# Substitutions in a minibinder against a Mu transposase domain-containing protein

The target was a Mu transposase domain-containing protein from Bacillales.

Target sequence: MYEIATWKKATVQLDYHIFIDQMYYSVPYDYVRYQVDIRVTPAIVEIFYKTFRIASHKRLYGAAGQRSTNMDHMPKEHKQFVELDREYILEGRTLYSDIN

Starting binder: QNPFSPQAIAIVEEYLEKVENDDDPDDPEVFKNIVEDIVKKNGPSGVDKSFLKYVHYKVSSAKSEEERLLVKHLYFRSLRILKQ

Predicted structure:
Amino acid sequence: MYEIATWKKATVQLDYHIFIDQMYYSVPYDYVRYQVDIRVTPAIVEIFYKTFRIASHKRLYGAAGQRSTNMDHMPKEHKQFVELDREYILEGRTLYSDIN
Amino acid sequence: QNPFSPQAIAIVEEYLEKVENDDDPDDPEVFKNIVEDIVKKNGPSGVDKSFLKYVHYKVSSAKSEEERLLVKHLYFRSLRILKQ
Repeated sequence: MYEIATWKKATVQLDYHIFIDQMYYSVPYDYVRYQVDIRVTPAIVEIFYKTFRIASHKRLYGAAGQRSTNMDHMPKEHKQFVELDREYILEGRTLYSDIN
Repeated sequence: QNPFSPQAIAIVEEYLEKVENDDDPDDPEVFKNIVEDIVKKNGPSGVDKSFLKYVHYKVSSAKSEEERLLVKHLYFRSLRILKQ
């Protein structure tokens, strides 16, 4: 017995997610702005670039706009970005407190 | 007095202008090449700590979600290129 699958296309958004059937699914950040093929079954959402599966998710149901995010898809440089944000905030506080 | 490098400001402005005037917005290679070309043009001296601090500031001060995500993309890609 075989499962019924639907194929769709989507472009990977700048936040490294695709939007399919009113739900968001993450894709490795390297594919941002690339067009991907999506295999949708009742249980899973599989995401392909050309012939290679690049992500797999449990299918989301219910309220629109839910997100399935695999943390391994996040850009590795994100940690450095967060650390720099802390330094900037501390510098800004010191500077502005002197002005007051 | 502006604490940021004039070169850093110019790089971000060039990036945002090129992305806005993209000849083929649906081609991800053009989008990817914009960052690579800017990093190659300016070299390691243009994409240094001062540049990364300015890019971070622009993310914090962005006026739209799209601009914020674009500037974050510039940051992530630039850092990855420099680490090669």

All structures and binding effects described here were computed, and none was measured.

## K32V, L69Q and K83R

In the starting binder, Lys32 grazed target Tyr34, Leu69 rested on target Leu14 and Asp15, and Lys83 hydrogen-bonded to target Gln80. The predicted effect of replacing them was strongly negative, and no reliable binding mode emerged. A polar glutamine may have suited Leu14 poorly, though any of the three substitutions could have been responsible.

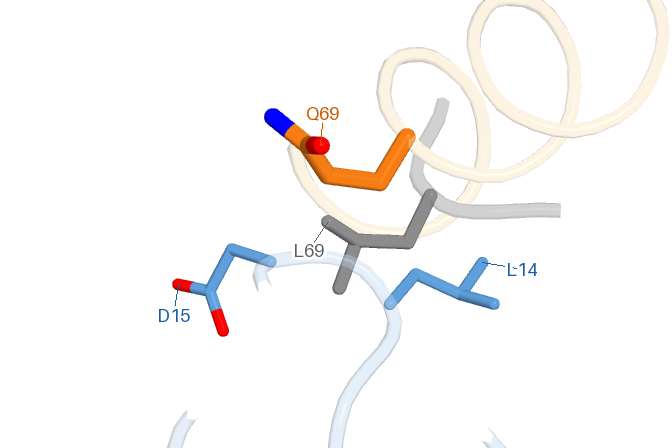
L69Q beside target Leu14 and Asp15, with the old side chain gray, the new one orange and target residues blue. Here and below, any dashes link polar atoms that lie close in one sampled model; only those that persist from model to model count as bonds in the text.

## F4M, H56F and L69F

Binder Phe4 brushed target Tyr88, His56 hydrogen-bonded to target Asp85 and the Phe81 backbone, and Leu69 lay against target Leu14. This variant was far inferior to the start by the score and could not be placed with confidence. Phenylalanine cannot make histidine's side-chain hydrogen bonds, which was one plausible cost.

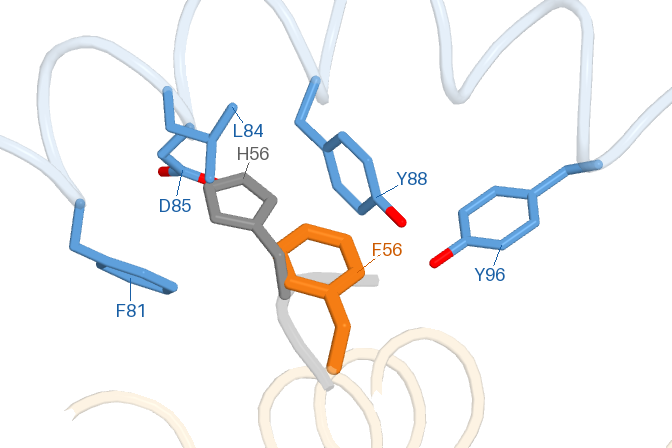
H56F with target Phe81, Leu84 and Asp85.

## L70W, F76D and R80L

On binder helix 4, Leu70 touched target Leu14, Phe76 sat among target Tyr29, Pro75, Glu77, His78 and Phe81, and Arg80 formed salt bridges with target Asp30 and Glu77. The variant was expected to be a much weaker binder, and its placement was uncertain. Removing a ring and a positive charge while adding an acid probably mismatched this partly aromatic, partly acidic surface.

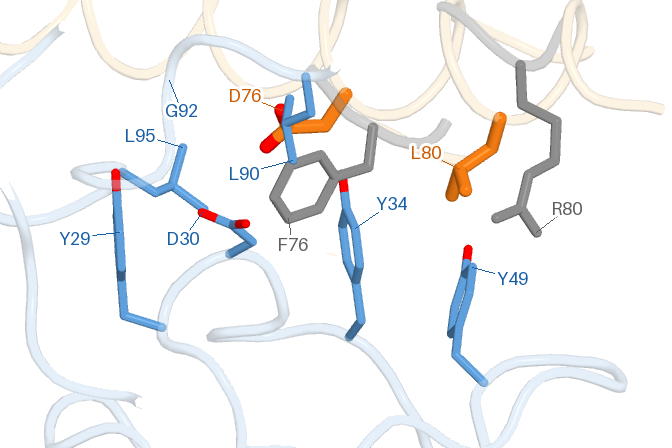
F76D and R80L with target residues including Tyr29, Asp30 and Tyr34.

## L52N, S64T and H73Y

Binder Leu52 and His73 only skimmed target Leu84 and Tyr29, respectively, and loop residue Ser64 had no consistent partner. The predicted effect was positive, making this variant the current lead.

Tyr73 now lay against target Tyr29 and Val32, whereas Asn52 just reached target Tyr88 and Thr64 remained unengaged. The larger ring seemed the likeliest source of the gain, which came despite losses elsewhere, including the hydrogen bond from binder His56 to the target Phe81 backbone.

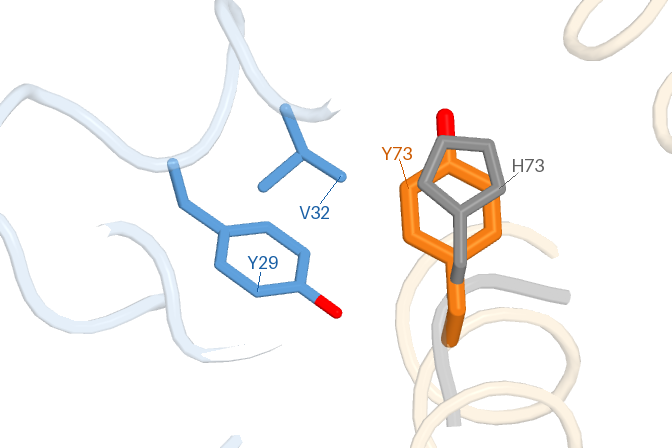
H73Y with target Tyr29 and Val32.

## L69F, Y75E and F76Y

Along helix 4, Leu69 met target Leu14 and Asp15, Tyr75 leaned on target Phe81, and Phe76 occupied the site by target Tyr29 and Pro75. By the score the variant fell far below the current lead, with no dependable pose. Glutamate was presumably a poor partner for Phe81, and the extra bulk at 69 or 76 may also have hurt.

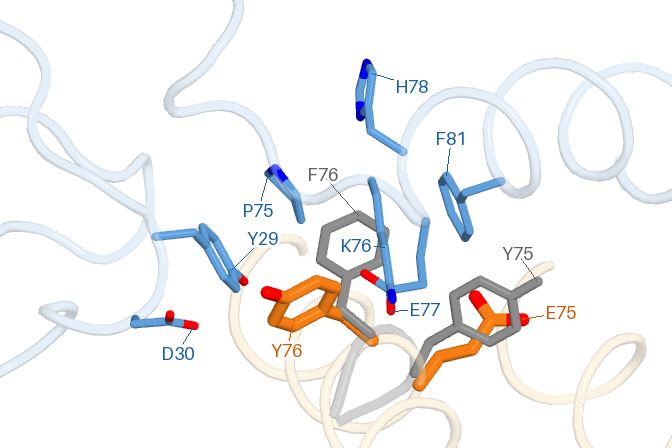
F76Y and Y75E with target Tyr29, Pro75, Glu77 and Phe81.

## F4L and E66L

In the current lead, loop residue Phe4 rested on target Tyr96, and Glu66 of helix 4 lightly contacted target Leu14. The two leucines had a large negative predicted effect and left the complex poorly defined. Losing an aromatic pairing may have mattered, but such modest contacts hardly explained the size of the drop.

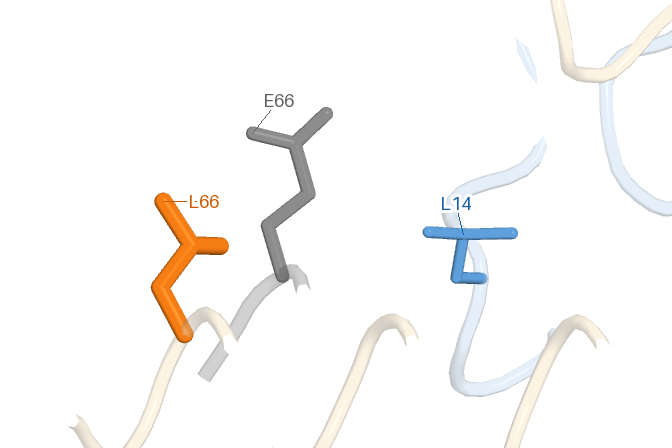
E66L beside target Leu14.

## S61T, Y75F and L79E

Ser61 on helix 3 made no lasting contact, while binder Tyr75 and Leu79 lay against target Phe81 and Glu77, respectively. This variant was superior by the score and became the current lead.

Phe75 reached target Gln80 and Leu84 as well as Phe81, and binder Phe31 regained a contact with target Leu14, although binder Phe76 slipped off Phe81. Shedding the hydroxyl may have let the ring at 75 settle better. Glu79 stayed against target Glu77 despite their like charges, so it may simply have been tolerated.

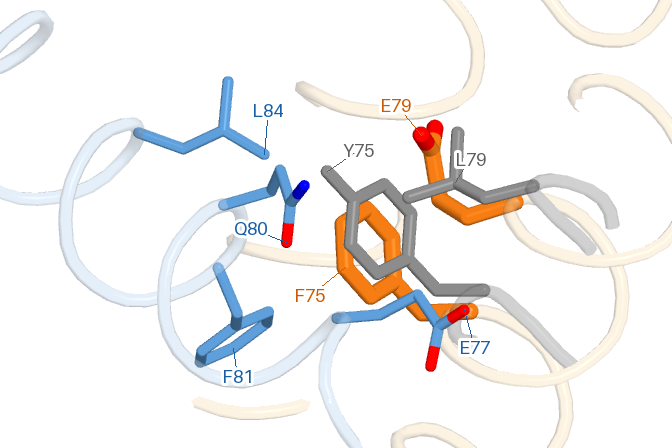
Y75F and L79E with target Glu77, Gln80, Phe81 and Leu84.

## P28D, E29A and K32R

Around the start of binder helix 2, Pro28 lay on target Arg33 and Tyr34, and binder Glu29 and Lys32 both hydrogen-bonded to that tyrosine. Much weaker binding was predicted, with no convincing arrangement of the chains. The loss of proline's rigid ring and glutamate's hydrogen bond probably loosened this patch.

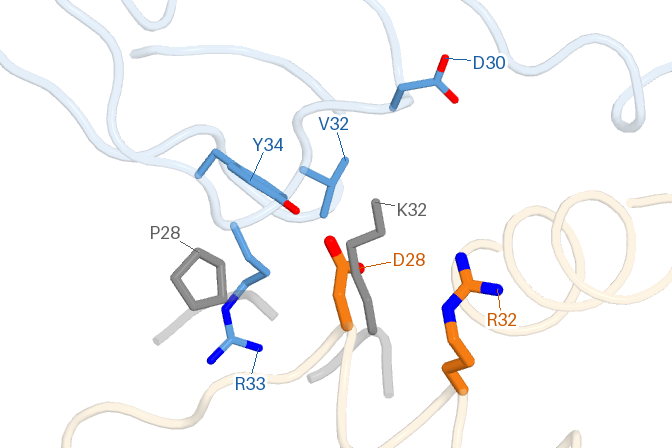
P28D and K32R with target Asp30, Arg33 and Tyr34.

## Q1N, P25S and S78A

Binder Gln1 and Ser78 had no regular target partners, and loop residue Pro25 grazed target Arg33. Expected to be a stronger binder, the variant took over as the current lead. Ser25 made a backbone hydrogen bond to Arg33, while binder His56 lost its packing against target Phe81. A more flexible loop may have allowed the new bond, though P25S was not tested alone.

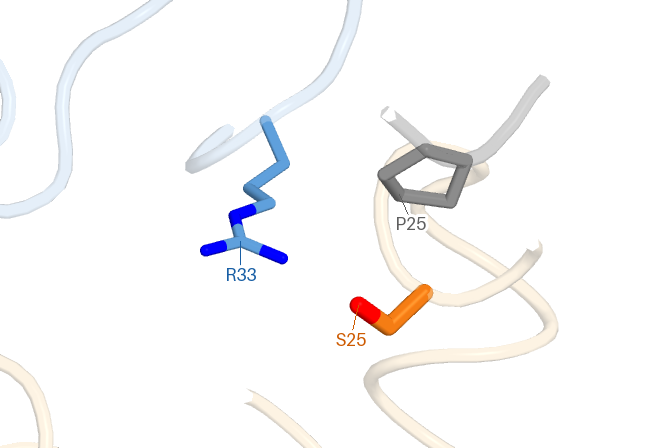
P25S beside target Arg33.

## K32L and E66A

Binder Lys32 lay along target Tyr34, and Glu66 sat at the fringe of target Leu14 and Arg33. The predicted effect was sharply negative, and the model gave no trustworthy contacts. Both positions had also changed in earlier unfavorable variants, so their charges may have mattered more than their contacts suggested.

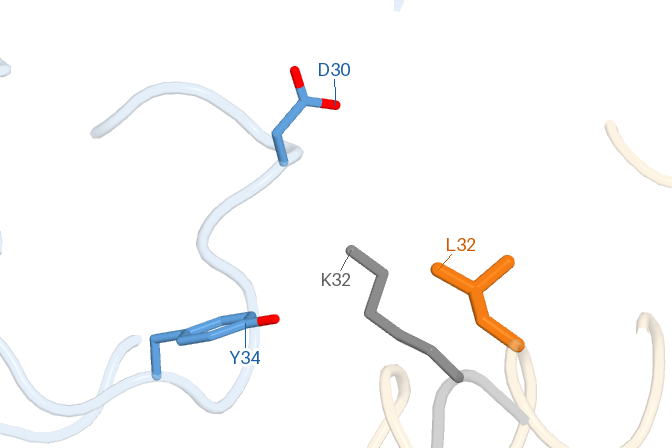
K32L with target Asp30 and Tyr34.

## K53Y, F76M and E79T

Lys53 on helix 3 brushed target Tyr88 and Glu91, Phe76 nestled by target Tyr29, Pro75 and His78, and Glu79 touched target Glu77. The variant proved far inferior by the score, with no settled binding mode. Methionine kept position 76 hydrophobic, so the site may have needed phenylalanine's particular shape, although the other substitutions clouded that reading.

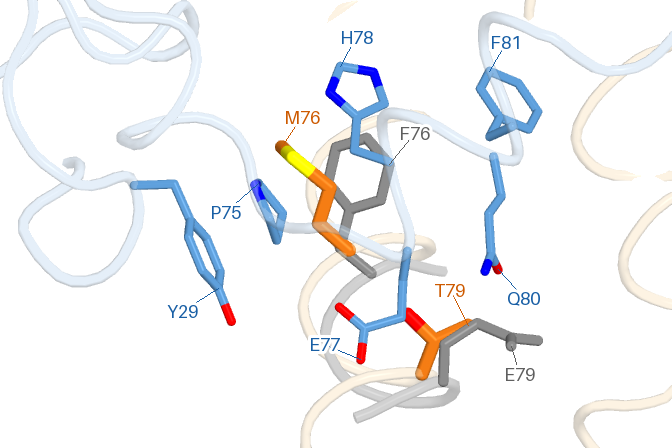
F76M and E79T with target Tyr29, Pro75, Glu77 and His78.

## K32F and Y73S

Binder Lys32 contacted target Tyr34, and Tyr73 covered target Tyr29 and Val32. This pair of substitutions was expected to weaken binding greatly.

Phe32 still met Tyr34, but Ser73 offered only a hydrogen bond to Tyr29 in place of the ring's packing. Binder Ser25 and Phe31 also lost their holds on target Arg33 and Leu14, respectively. The result was consistent with position 73 needing a large side chain.

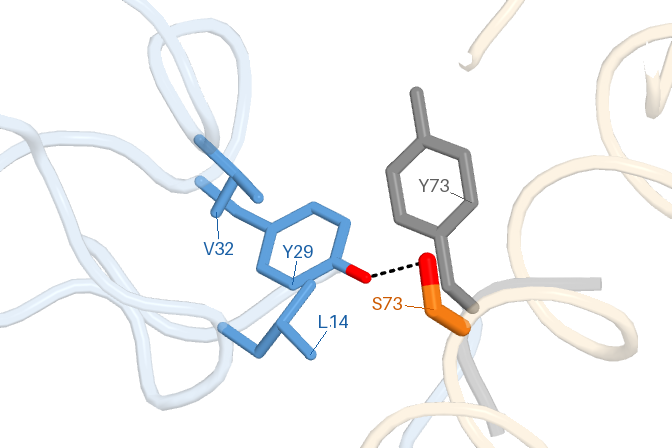
Y73S with target Leu14, Tyr29 and Val32.

## N2L, P3N and R77E

Pro3, in the binder's N-terminal loop, rested on target Ile99, while binder Asn2 and Arg77 had no persistent contact across the interface. The combination had a large negative predicted effect and no reliable pose. The contacts explained little; the binder's own conformation or charge balance may have suffered.

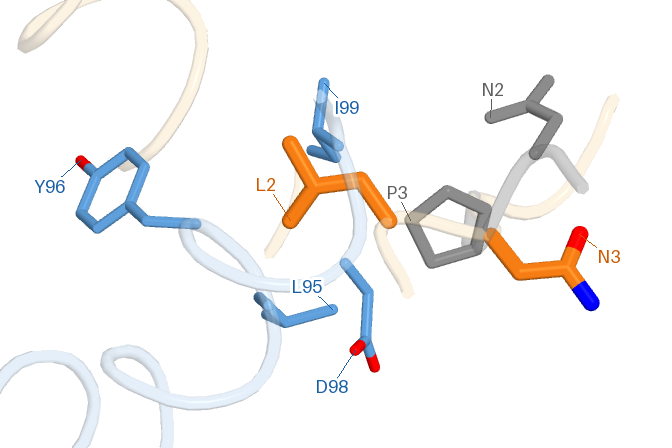
P3N and N2L with target Tyr96, Asp98 and Ile99.

## K32Y and K83E

Binder Lys32 lay against target Tyr34, and Lys83, at the end of helix 4, just reached target Gln80. By the score, the variant was markedly inferior.

Tyr32 found no stable partner. Glu83 formed a salt bridge with target Lys76 but also approached target Glu77. That repulsion and lost packing, including binder Phe75 on target Leu84, may have outweighed both the bridge and new hydrogen bonds from binder His56.

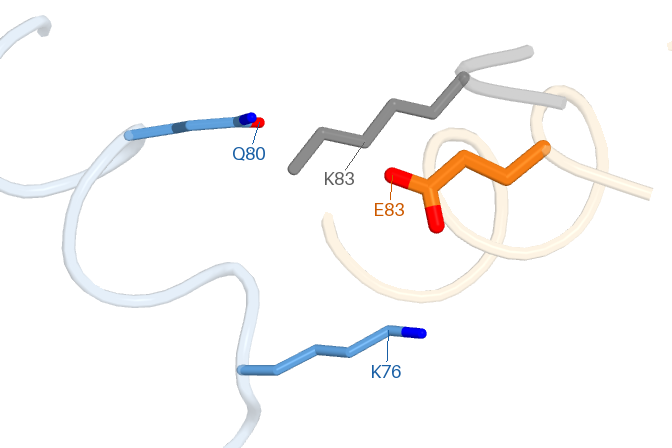
K83E with target Lys76 and Gln80.

## N52K, K53R and K83L

Asn52 on helix 3 touched target Leu84, Lys53 skimmed target Tyr88 and Glu91, and Lys83 grazed target Gln80. A much weaker binder was predicted.

Lys52 kept the Leu84 contact, and binder Arg53 and Lys49 gained salt bridges to target Glu91 and Glu87, respectively. However, Leu83 had no regular partner, binder Pro3 left target Ile99, and binder Ser25 lost its hydrogen bond. Salt bridges exposed to water often contribute little, and these perhaps could not repay the losses.

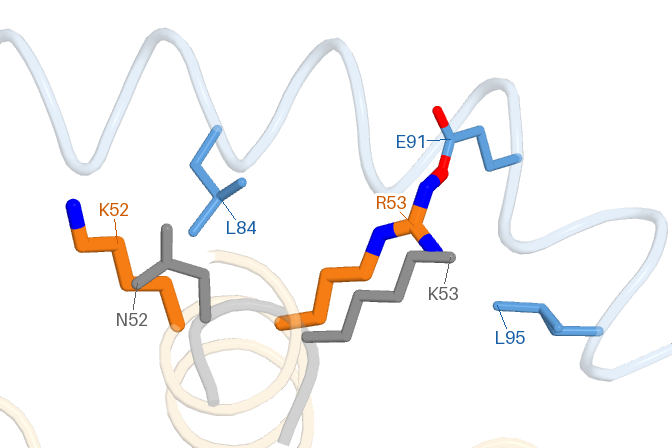
K53R and N52K with target Leu84, Glu91 and Leu95.

## F31Q, N52L and V55W

Phe31 on helix 2 spanned target Leu14 and Arg33; on helix 3, Asn52 met target Leu84 and Val55 brushed target Phe81. The predicted effect was heavily negative, and the binder's position was unresolved. Glutamine may have given up useful hydrophobic contact, or tryptophan may have crowded Phe81.

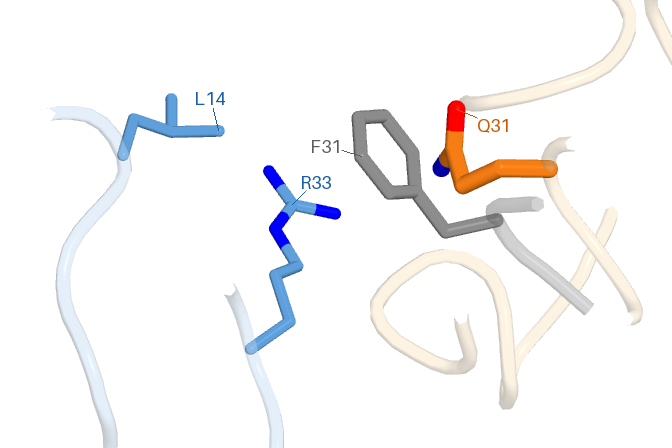
F31Q with target Leu14 and Arg33.

## K72L, F76H and R80D

On helix 4, Lys72 leaned on target Phe81, Phe76 sat by target Tyr29 and Pro75, and Arg80 paired with target Asp30 and Glu77. This variant was far inferior to the current lead by the score and yielded no credible complex. Aspartate would probably have been repelled by those acids, and histidine offered a more polar ring than phenylalanine.

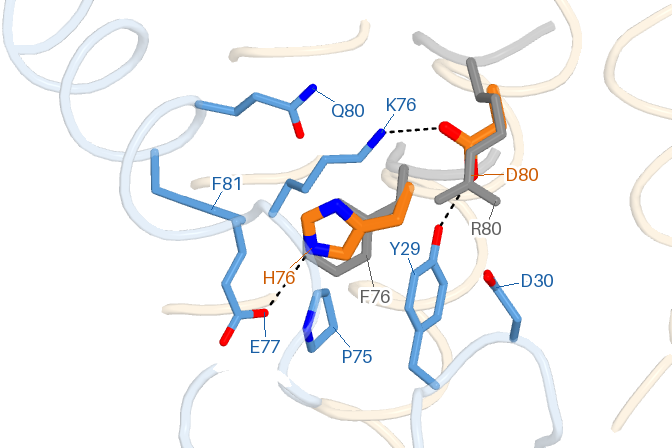
F76H and R80D with target Tyr29, Asp30, Pro75 and Glu77.

## E20K and F75I

Glu20 on helix 1 had no sustained target contact, whereas binder Phe75 touched target Gln80, Phe81 and Leu84. The predicted effect was positive, and both substitutions were kept.

The binder shifted, leaving Ile75 against Phe81 alone. Binder Glu29, His56 and Ser60 gained packing against target Tyr34, Phe81 and Leu84, respectively, while binder Pro3, Ser25 and Phe31 gave up contacts. The smaller side chain may have allowed a better overall fit, or Lys20, still without a partner, may have helped through long-range attraction to the target's acids.

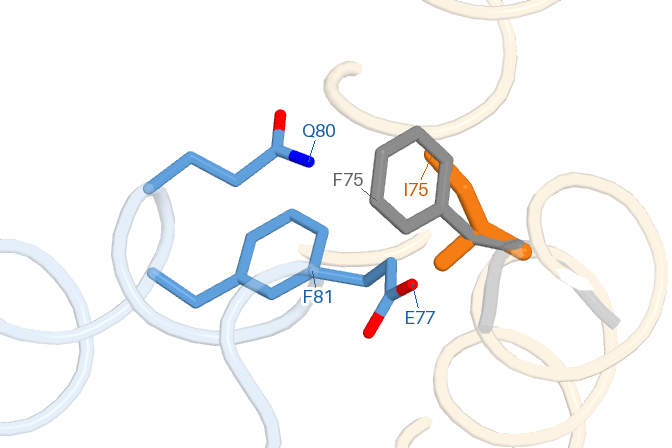
F75I with target Glu77, Gln80 and Phe81.

## The resulting design and what the predictions favored

That last variant was the best overall and far superior to the start by the score, with a confidently modelled interface. It carried Q1N, E20K, P25S, L52N, S61T, S64T, H73Y, Y75I, S78A and L79E.

Final binder: NNPFSPQAIAIVEEYLEKVKNDDDSDDPEVFKNIVEDIVKKNGPSGVDKSFNKYVHYKVSTAKTEEERLLVKYLIFRAERILKQ

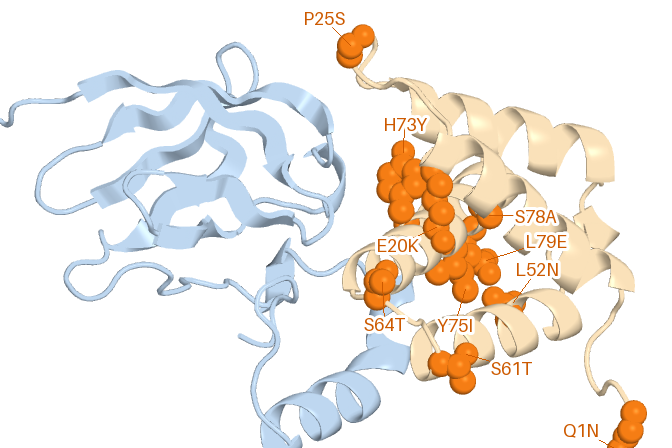
The final complex, with the target pale blue, the binder pale orange and side chains that differ from the start as orange spheres.

Because substitutions always came in groups, preferences at single positions remained inferences. Binder helix 4 carried most of the interface. There the predictions favored leucines at 69 and 70 against target Leu14, tyrosine at 73 over target Tyr29 and Val32, and a nonpolar residue at 75 against target Phe81. They also favored keeping Phe76 by target Tyr29 and Pro75, and Arg80 facing target Asp30 and Glu77. In the final model, binder Arg68 and Lys72 supplied further positive charge, pairing with target Asp85.

On the flanks, the favored designs retained binder Pro28, Glu29 and Phe31 for packing and hydrogen bonding at target Arg33 and Tyr34, and binder His56 and Val59 near target Phe81.

The predictions disfavored every variant that replaced binder Phe76, even with tyrosine or methionine, and every one that changed binder Lys32, Glu66, Leu69, Arg80 or Lys83. They also argued against an acid at 75, a small residue at 73, and trading established contacts for salt bridges at the rim.